Designing a minibinder against a Paenibacillus ROK family protein

The target is a ROK family protein from an unclassified Paenibacillus.

Target sequence: MSLTLGTGLGSAFIDRALILNEGPGVPEDGWLFDKPFLESTIDNVFSRRGILRLAEQMGALEKGMDVKDLADQARNGNSLCCKVFEEFGTRLARMLKSYVIDYQPNRIVIGGQIAKSIDLFSPALQKGLADSSIGIFTSENVFEHTLIGISRLFDDSLGFN

Starting binder: SAEERAIRALRKLAAFVKRIMATDDPVKKDKGAHALNILGGDIVREFPHLREIVKAIIKEVNQ

In silico complex, binder last:
Amino acid sequence: MSLTLGTGLGSAFIDRALILNEGPGVPEDGWLFDKPFLESTIDNVFSRRGILRLAEQMGALEKGMDVKDLADQARNGNSLCCKVFEEFGTRLARMLKSYVIDYQPNRIVIGGQIAKSIDLFSPALQKGLADSSIGIFTSENVFEHTLIGISRLFDDSLGFN
Amino acid sequence: SAEERAIRALRKLAAFVKRIMATDDPVKKDKGAHALNILGGDIVREFPHLREIVKAIIKEVNQ
């Protein structure tokens, strides 16, 4: 299964190229973004706006900060910014657990702009999923990688634009 | 309109992914399937009233 974490949350549940929209641990229509979590939606919690709101609630957000600024401060030893990413990873594990128990993926691939901070939240994510033996991997950018692949195929001799 | 452009982009991607599904390249198949489902979700998030048409376009690729 894969996630993209950016302006919103993207998801894909794929089994040997088959796009899953139902089944054990597969969300309705195959999309996580509009499913409930924390009296909100998964998209609202696990997005750029979601992590910035979490940082604000924890007192780590200064005016004009973006996710990159939070990540830079966390890497420079700001303990409160580190705790924001730990809480984000813990929440992400809790959300995914209700799906992965039944879906049983071997791997979760995480991409998108927020995945550039994976070193800061992945320890908490892996700890929350420790009893499921699931490999957590990043793509350099699942969304960018996908668009590059599509662009190359659109450039073939078949003439699609 | 923005809705029409979004559906046109999704249909182009779906047609392309359907052609990939006829090949023997499992890596491209998985990448194509992944891209299509993510783009579909992005469209439905922006335009919730398009949910059923987006689902139908994606379903055709599985067949």
């Amino acid at each position: 299964m894969s996630l993209t974490l950016g302006t919103g949350l993207g998801s894909a549940f794929i089994d040997r190229a088959l796009i899953l929209n139902e089944g054990p641990g597969v969300p309705e229509d195959g999309w996580l973004f509009d499913k409930p979590f924390l009296e909100s939606t998964i998209d609202n919690v696990f997005s750029r706006r979601g992590i910035l709101r979490l940082a604000e609630q924890m007192g780590a957000l200064e005016k004009g900060m973006d996710v990159k600024d939070l990540a830079d401060q966390a890497r420079n030893g700001n303990s409160l910014c580190c705790k924001v990413f730990e809480e984000f990873g813990t929440r992400l594990a809790r959300m995914l657990k209700s799906y992965v128990i039944d879906y049983q993926p071997n791997r979760i691939v995480i991409g998108g702009q927020i995945a550039k901070s994976i070193d800061l939240f992945s320890p908490a994510l892996q700890k929350g999923l420790a009893d499921s033996s699931i490999g957590i991997f990043t793509s350099e950018n699942v969304f960018e990688h996908t668009l590059i692949g599509i662009s190359r195929l659109f450039d073939d001799s078949l003439g699609f634009n | 309109s923005a809705e029409e452009r979004a559906i046109r982009a999704l249909r182009k991607l779906a047609a392309f992914v359907k052609r990939i599904m006829a090949t023997d390249d499992p890596v491209k198949k998985d990448k194509g399937a992944h891209a299509l489902n993510i783009l579909g979700g992005d469209i439905v998030r922006e335009f919730p009233h398009l949910r059923e048409i987006v689902k139908a376009i994606i379903k055709e690729v599985n067949q």

All structures here are modelled, and every binding outcome is a prediction drawn from them, not a measurement.

Step 1. The variant with K to L at position 12 is predicted to behave like the baseline, the best design so far, which here is the starting binder. In the binder's first helix, lysine only grazes target F154 and N161, whereas leucine packs against F154. The added hydrophobic contact brings no clear benefit, and K12 stays.

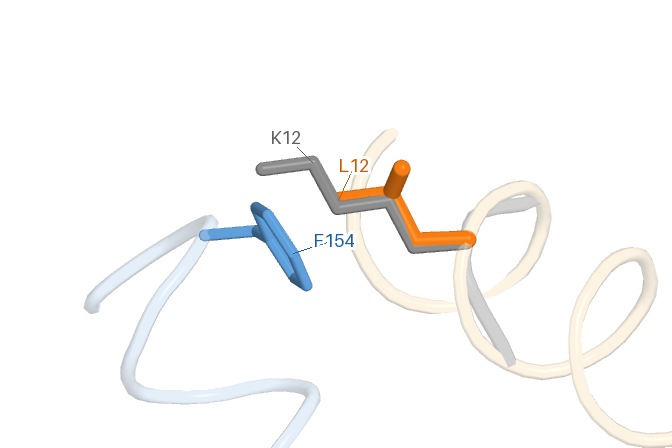
K to L at position 12 near target F154, with the old side chain gray, the new one orange and target residues blue. Only one of the repeated predictions is pictured each time, with dashes for its possible hydrogen bonds; the discussion ignores those that don't recur across predictions.

Step 2. Swap in N to Y at position 37 and K to Y at position 55, and predicted binding ends up far weaker, with no reliable pose. Binder N37, in helix 2, hydrogen-bonds to the backbone of target S11 and G30. Binder K55, in helix 3, forms a salt bridge with target D29. Either tyrosine could disrupt these polar contacts, and both are dropped.

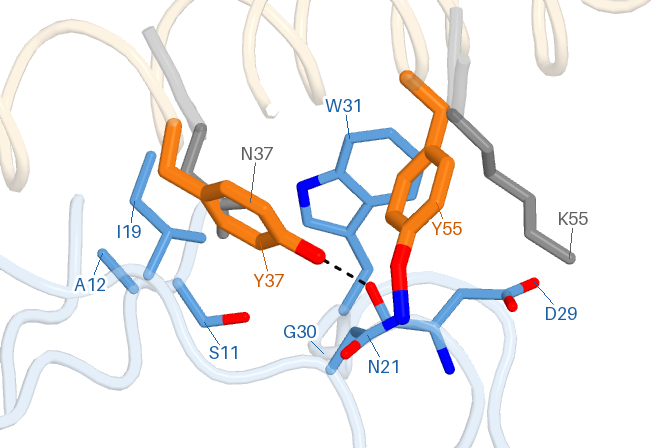
N to Y at position 37 and K to Y at position 55, with target S11, I19, D29, G30 and W31.

Step 3. Combining V to H at position 44 with V to S at position 54 is a large predicted loss, leaving no dependable model of the complex. Both binder valines lie against target W31, and V44 also meets F33. More polar side chains probably suit this aromatic patch poorly, though the two effects cannot be separated. The valines remain.

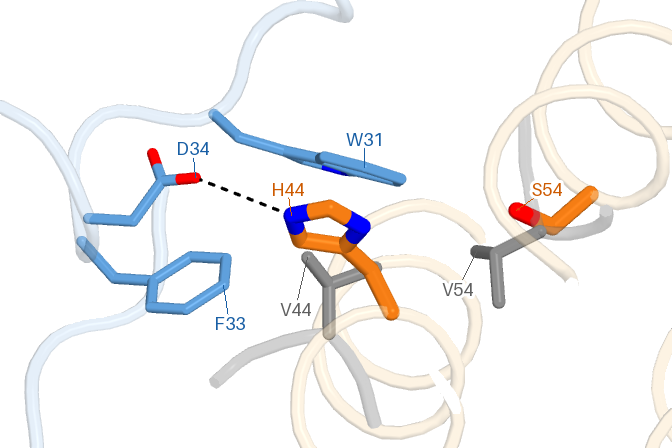
V to H at position 44 and V to S at position 54, with target W31, F33 and D34.

Step 4. The variant with G to E at position 41 behaves as a severely compromised binder in the prediction, and no convincing pose emerges. The glycine, in helix 2, makes only slight contact with target W31 and F33. Its value may lie in having no side chain, since glutamate would bring bulk and charge close to those rings. G41 is retained.

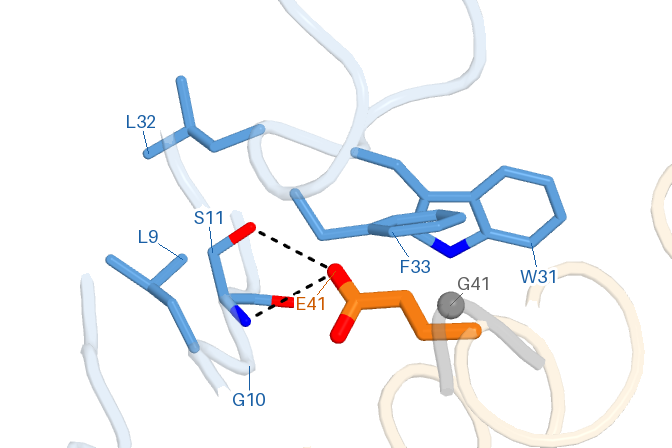
G to E at position 41, with target L9, G10, S11, W31 and F33.

Step 5. Put in D to E at position 30, and the design is expected to bind much like the baseline. The binder's aspartate hydrogen-bonds to the backbone of target A17, while the longer glutamate finds no lasting partner. That bond therefore seems dispensable. With nothing gained, D30 stays.

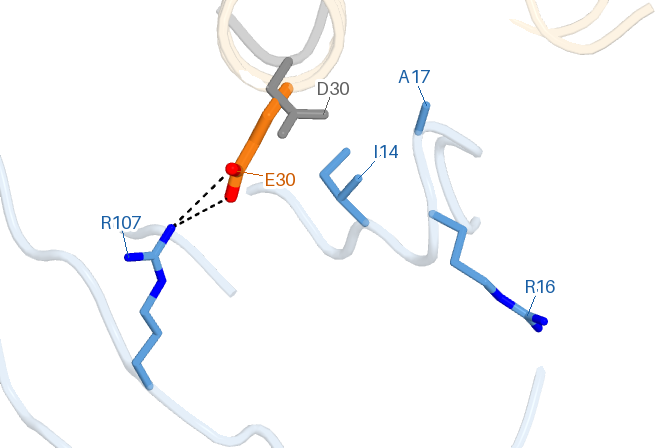
D to E at position 30, with target I14, R16 and A17.

Step 6. L to R at position 36, together with R to L at position 45, is a heavy loss for predicted binding, and the model cannot place the binder reliably. Binder L36 packs against target I19, a hydrophobic partner ill suited to a charge. Binder R45 forms a salt bridge with target D43, hydrogen-bonds to the L9 backbone and rests on G8 and F33. Leucine can supply neither polar bond. Either replacement might be responsible, and neither is kept.

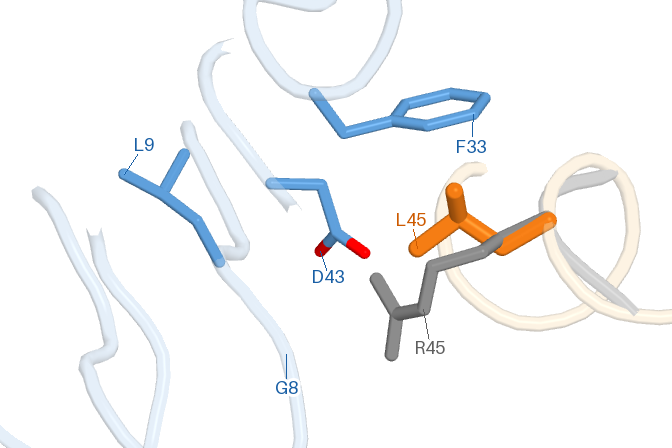
R to L at position 45, laid onto the earlier pose, with target G8, L9, F33 and D43.

Step 7. The variant with F to Q at position 16 and G to E at position 41 is modelled as a much poorer binder, without a trustworthy pose. Binder F16, in helix 1, packs on target L153, a contact that glutamine would make less hydrophobic. However, the glutamate alone had a similar effect in step 4, so we learn little about position 16. The baseline stands.

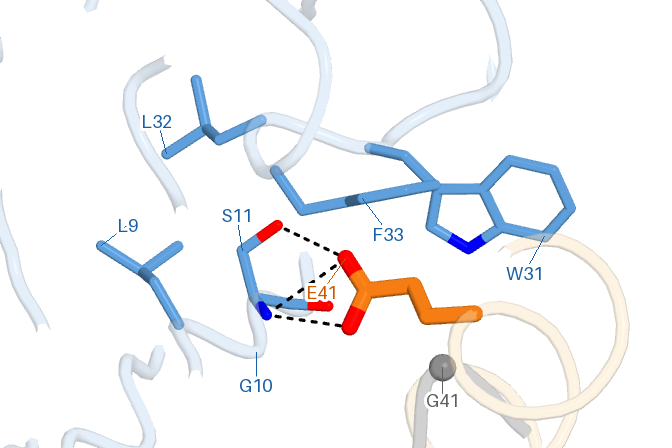
G to E at position 41, shown with target L9, S11, W31, L32 and F33.

Step 8. Swap in K to F at position 31, and predicted binding stays about level with the baseline. The lysine in helix 2 just brushes target H145 and T146, and the phenylalanine ring packs against both. As in step 1, more contact on this side of the target makes little difference. K31 stays.

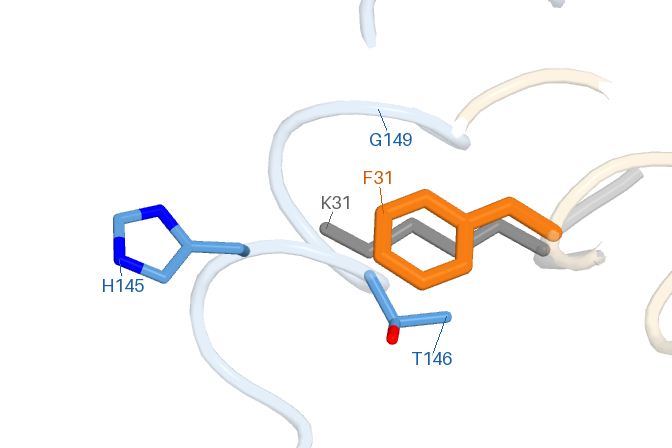
K to F at position 31, with target H145, T146 and G149.

Step 9. K to E at position 55 is a major predicted loss, with no credible pose. The binder's lysine lies along target W31 and pairs with D29. Reversing its charge would turn that attraction into repulsion, which plausibly explains the result. The lysine is kept.

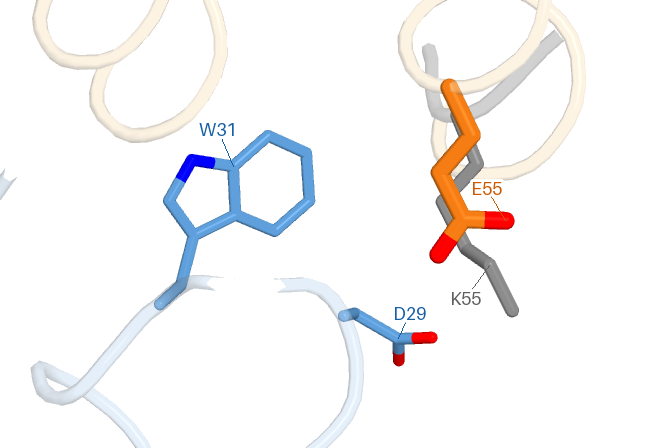
K to E at position 55, with target D29 and W31.

Step 10. The variant with I to V at position 58 and N to I at position 62 is predicted to behave as a far weaker binder, and its placement is uncertain. Both helix 3 residues pack on target I19. Binder N62 also touches L18 and hydrogen-bonds to the I19 backbone. Valine has less reach and isoleucine has no polar side-chain group, so either could matter. Both are discarded.

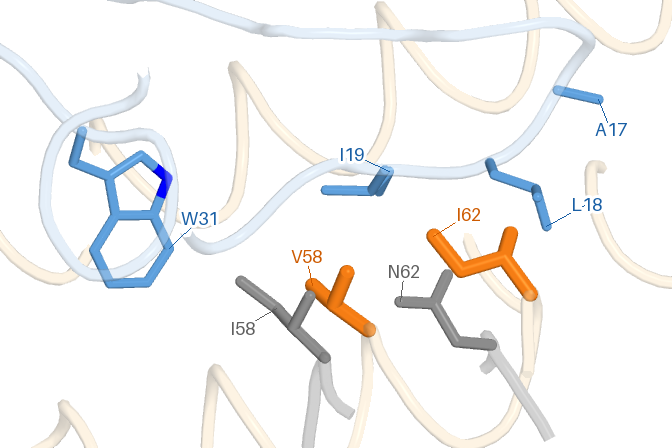
I to V at position 58 and N to I at position 62, with target A17, L18, I19 and W31.

Step 11. Swap in N to Y at position 37 by itself, and the binder ends up much weaker in the prediction, lacking a reliable pose. A large ring probably cannot fit where the asparagine amide bonds to the backbone of target S11 and G30. This replacement is enough to account for step 2, leaving the effect of tyrosine at position 55 unknown. N37 stays.

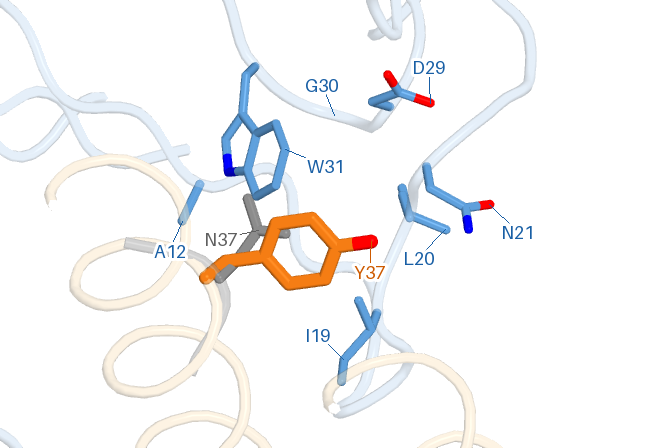
N to Y at position 37, with target A12, I19, D29, G30 and W31.

Step 12. A to L at position 33, with N to Q at position 62, is a gain for predicted binding. In helix 2, alanine packs on target I14 and I19, whereas leucine packs on A17 and I19. Glutamine keeps the contact with target L18 and the hydrogen bond to the I19 backbone, but no longer packs on I19. The pose shifts, so binder I38 meets target G10 while binder M21, K29 and D30 lose their contacts with target A17. Leucine may fill this hydrophobic patch better, but neither replacement is tested alone. Both enter the new baseline.

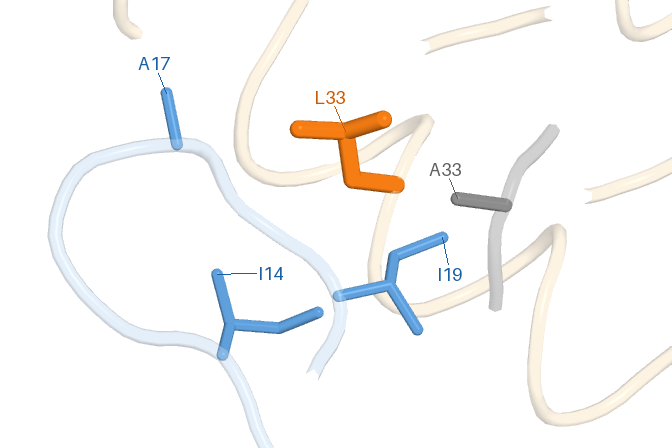
A to L at position 33, with target I14, A17 and I19.

Step 13. The variant with R to V at position 51 behaves as a badly compromised binder in the model. The helix 3 arginine forms salt bridges with target D29 and D34 and packs on W31, despite the like charge of nearby K35. Short, neutral valine forms neither bridge and scarcely reaches W31. Both length and positive charge appear useful, and R51 remains.

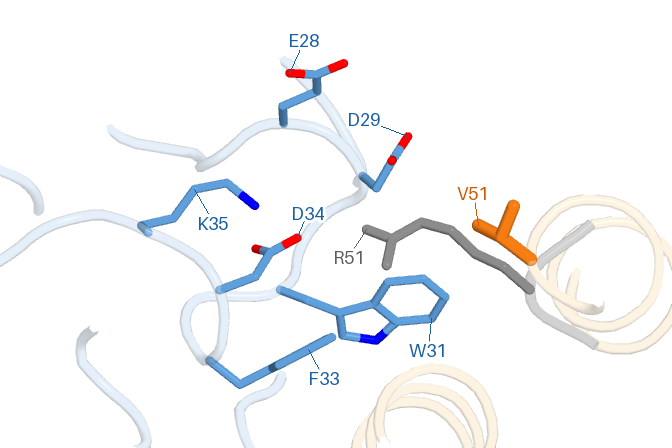
R to V at position 51, with target D29, W31, D34 and K35.

Step 14. Introduce T to L at position 23, and the design is expected to bind about as well as the baseline. This position lies in a binder loop, where neither side chain holds a steady contact with the target. The pose moves without a clear benefit, and T23 is retained.

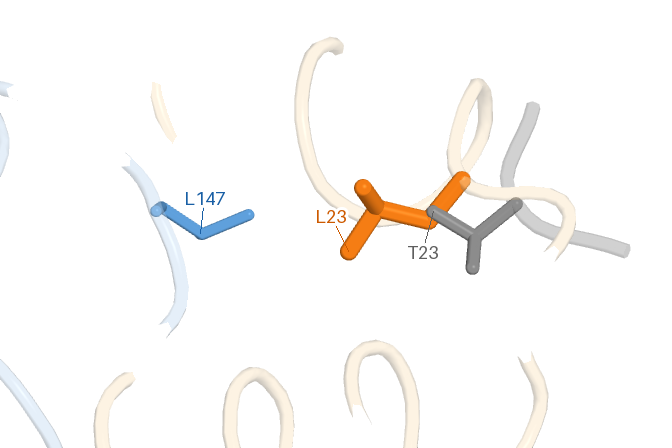
T to L at position 23, with target L147.

Step 15. D to H at position 42 is a loss for predicted binding. The helix 2 aspartate lightly touches target F154, and histidine instead grazes T4, L9 and G10. The pose shifts, adding packing of binder L33 on target I14 and of binder Q62 on target I19. These contacts do not explain the decline. D42 stays.

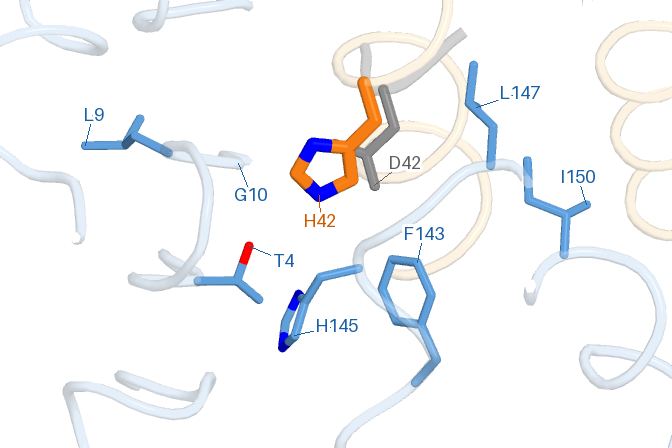
D to H at position 42, with target T4, L9, G10 and I150.

Step 16. The variant with N to Q at position 37 is predicted to behave as an improved binder. Glutamine trades the hydrogen bonds to the backbone of target S11 and G30 for one to the D29 backbone. It keeps the packing on A12 and I19 and the main-chain bond to W31, and now packs on W31 too. Binder H34 loses its contact with target A12. One extra methylene seems to give the amide useful reach without the bulk of tyrosine. Q37 joins the baseline.

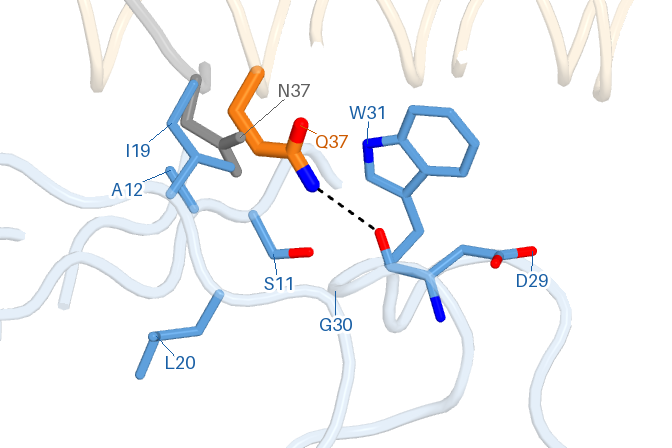
N to Q at position 37, with target S11, A12, I19, D29, G30 and W31.

Step 17. Swap in A to L at position 35 and R to Q at position 51, and predicted binding ends up weaker. Alanine in helix 2 has only a glancing contact with target T146, while leucine packs on I150. Glutamine hydrogen-bonds to target D29 but gives up both salt bridges and the W31 packing. The pose shifts, and binder H34 regains target A12. Losing the arginine is the likely cost, given step 13, although the leucine's effect is not isolated. Neither is adopted.

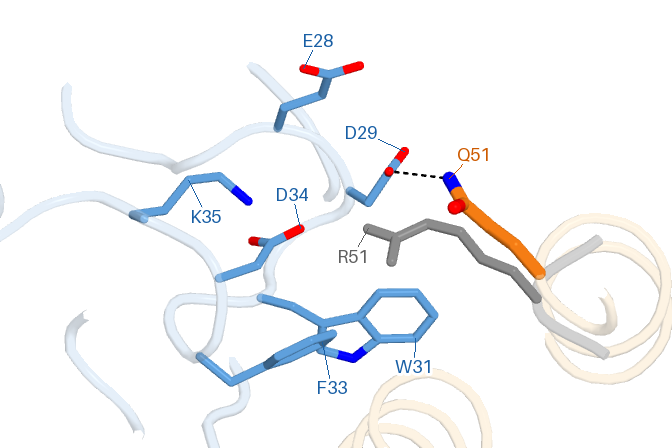
R to Q at position 51, with target D29, W31, D34 and K35.

Step 18. F to V at position 16, paired with A to H at position 35, is a predicted loss. Binder F16 packs on target I150 in the baseline, whereas the smaller valine only skims F160. Histidine, replacing an alanine that hardly meets T146, packs on target F160 and hydrogen-bonds to its backbone as the pose shifts. The new contacts may not make up for the lost aromatic packing, or position 35 may need to stay small. Both are dropped.

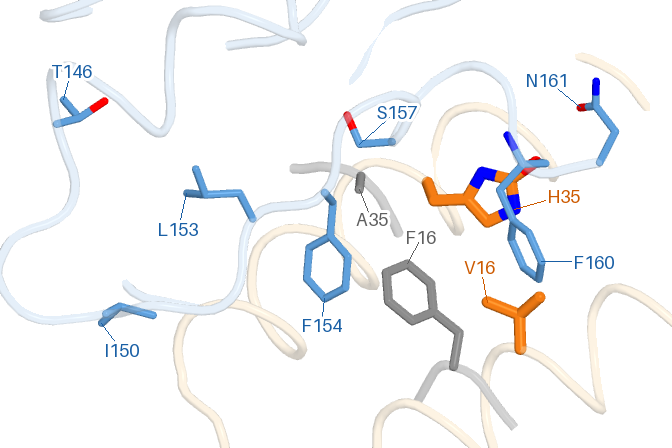
F to V at position 16 and A to H at position 35, with target T146, I150 and F160.

The best design is the baseline from step 16, carrying A to L at position 33, N to Q at position 37 and N to Q at position 62. It is predicted to bind far better than the starting binder, and its interface is modelled with confidence.

Final binder: SAEERAIRALRKLAAFVKRIMATDDPVKKDKGLHALQILGGDIVREFPHLREIVKAIIKEVQQ

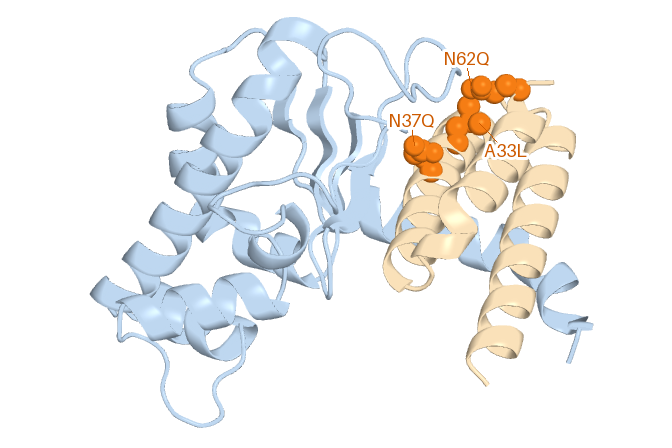
The final complex, with the target pale blue, the binder pale orange and the side chains that differ from the start as orange spheres.

For this target, the predictions favor a binder that covers W31 and F33 and pairs with the acidic residues around them. That means long, positive side chains at binder positions 51 and 55, facing target D29 and D34, with glycine at 41 and glutamine at 37 to reach the target backbone. Support for arginine at 45, facing target D43, and for the valines at 44 and 54 comes from their contacts and from paired replacements only.

Near target A17, L18 and I19, the predictions favor binder L33 together with Q62, whose amide keeps a backbone hydrogen bond. Binder H34 bonds to target S2, I38 lies against the target's strands, and F16 and L39 cover target I150 and F154, though none of these four is varied alone.

The replacements to avoid, by these predictions, are tyrosine at binder position 37, glutamate at 41 or 55, histidine at 42 and a short, neutral side chain at 51. Extra hydrophobic bulk at positions 12, 23 or 31 offers no clear predicted gain.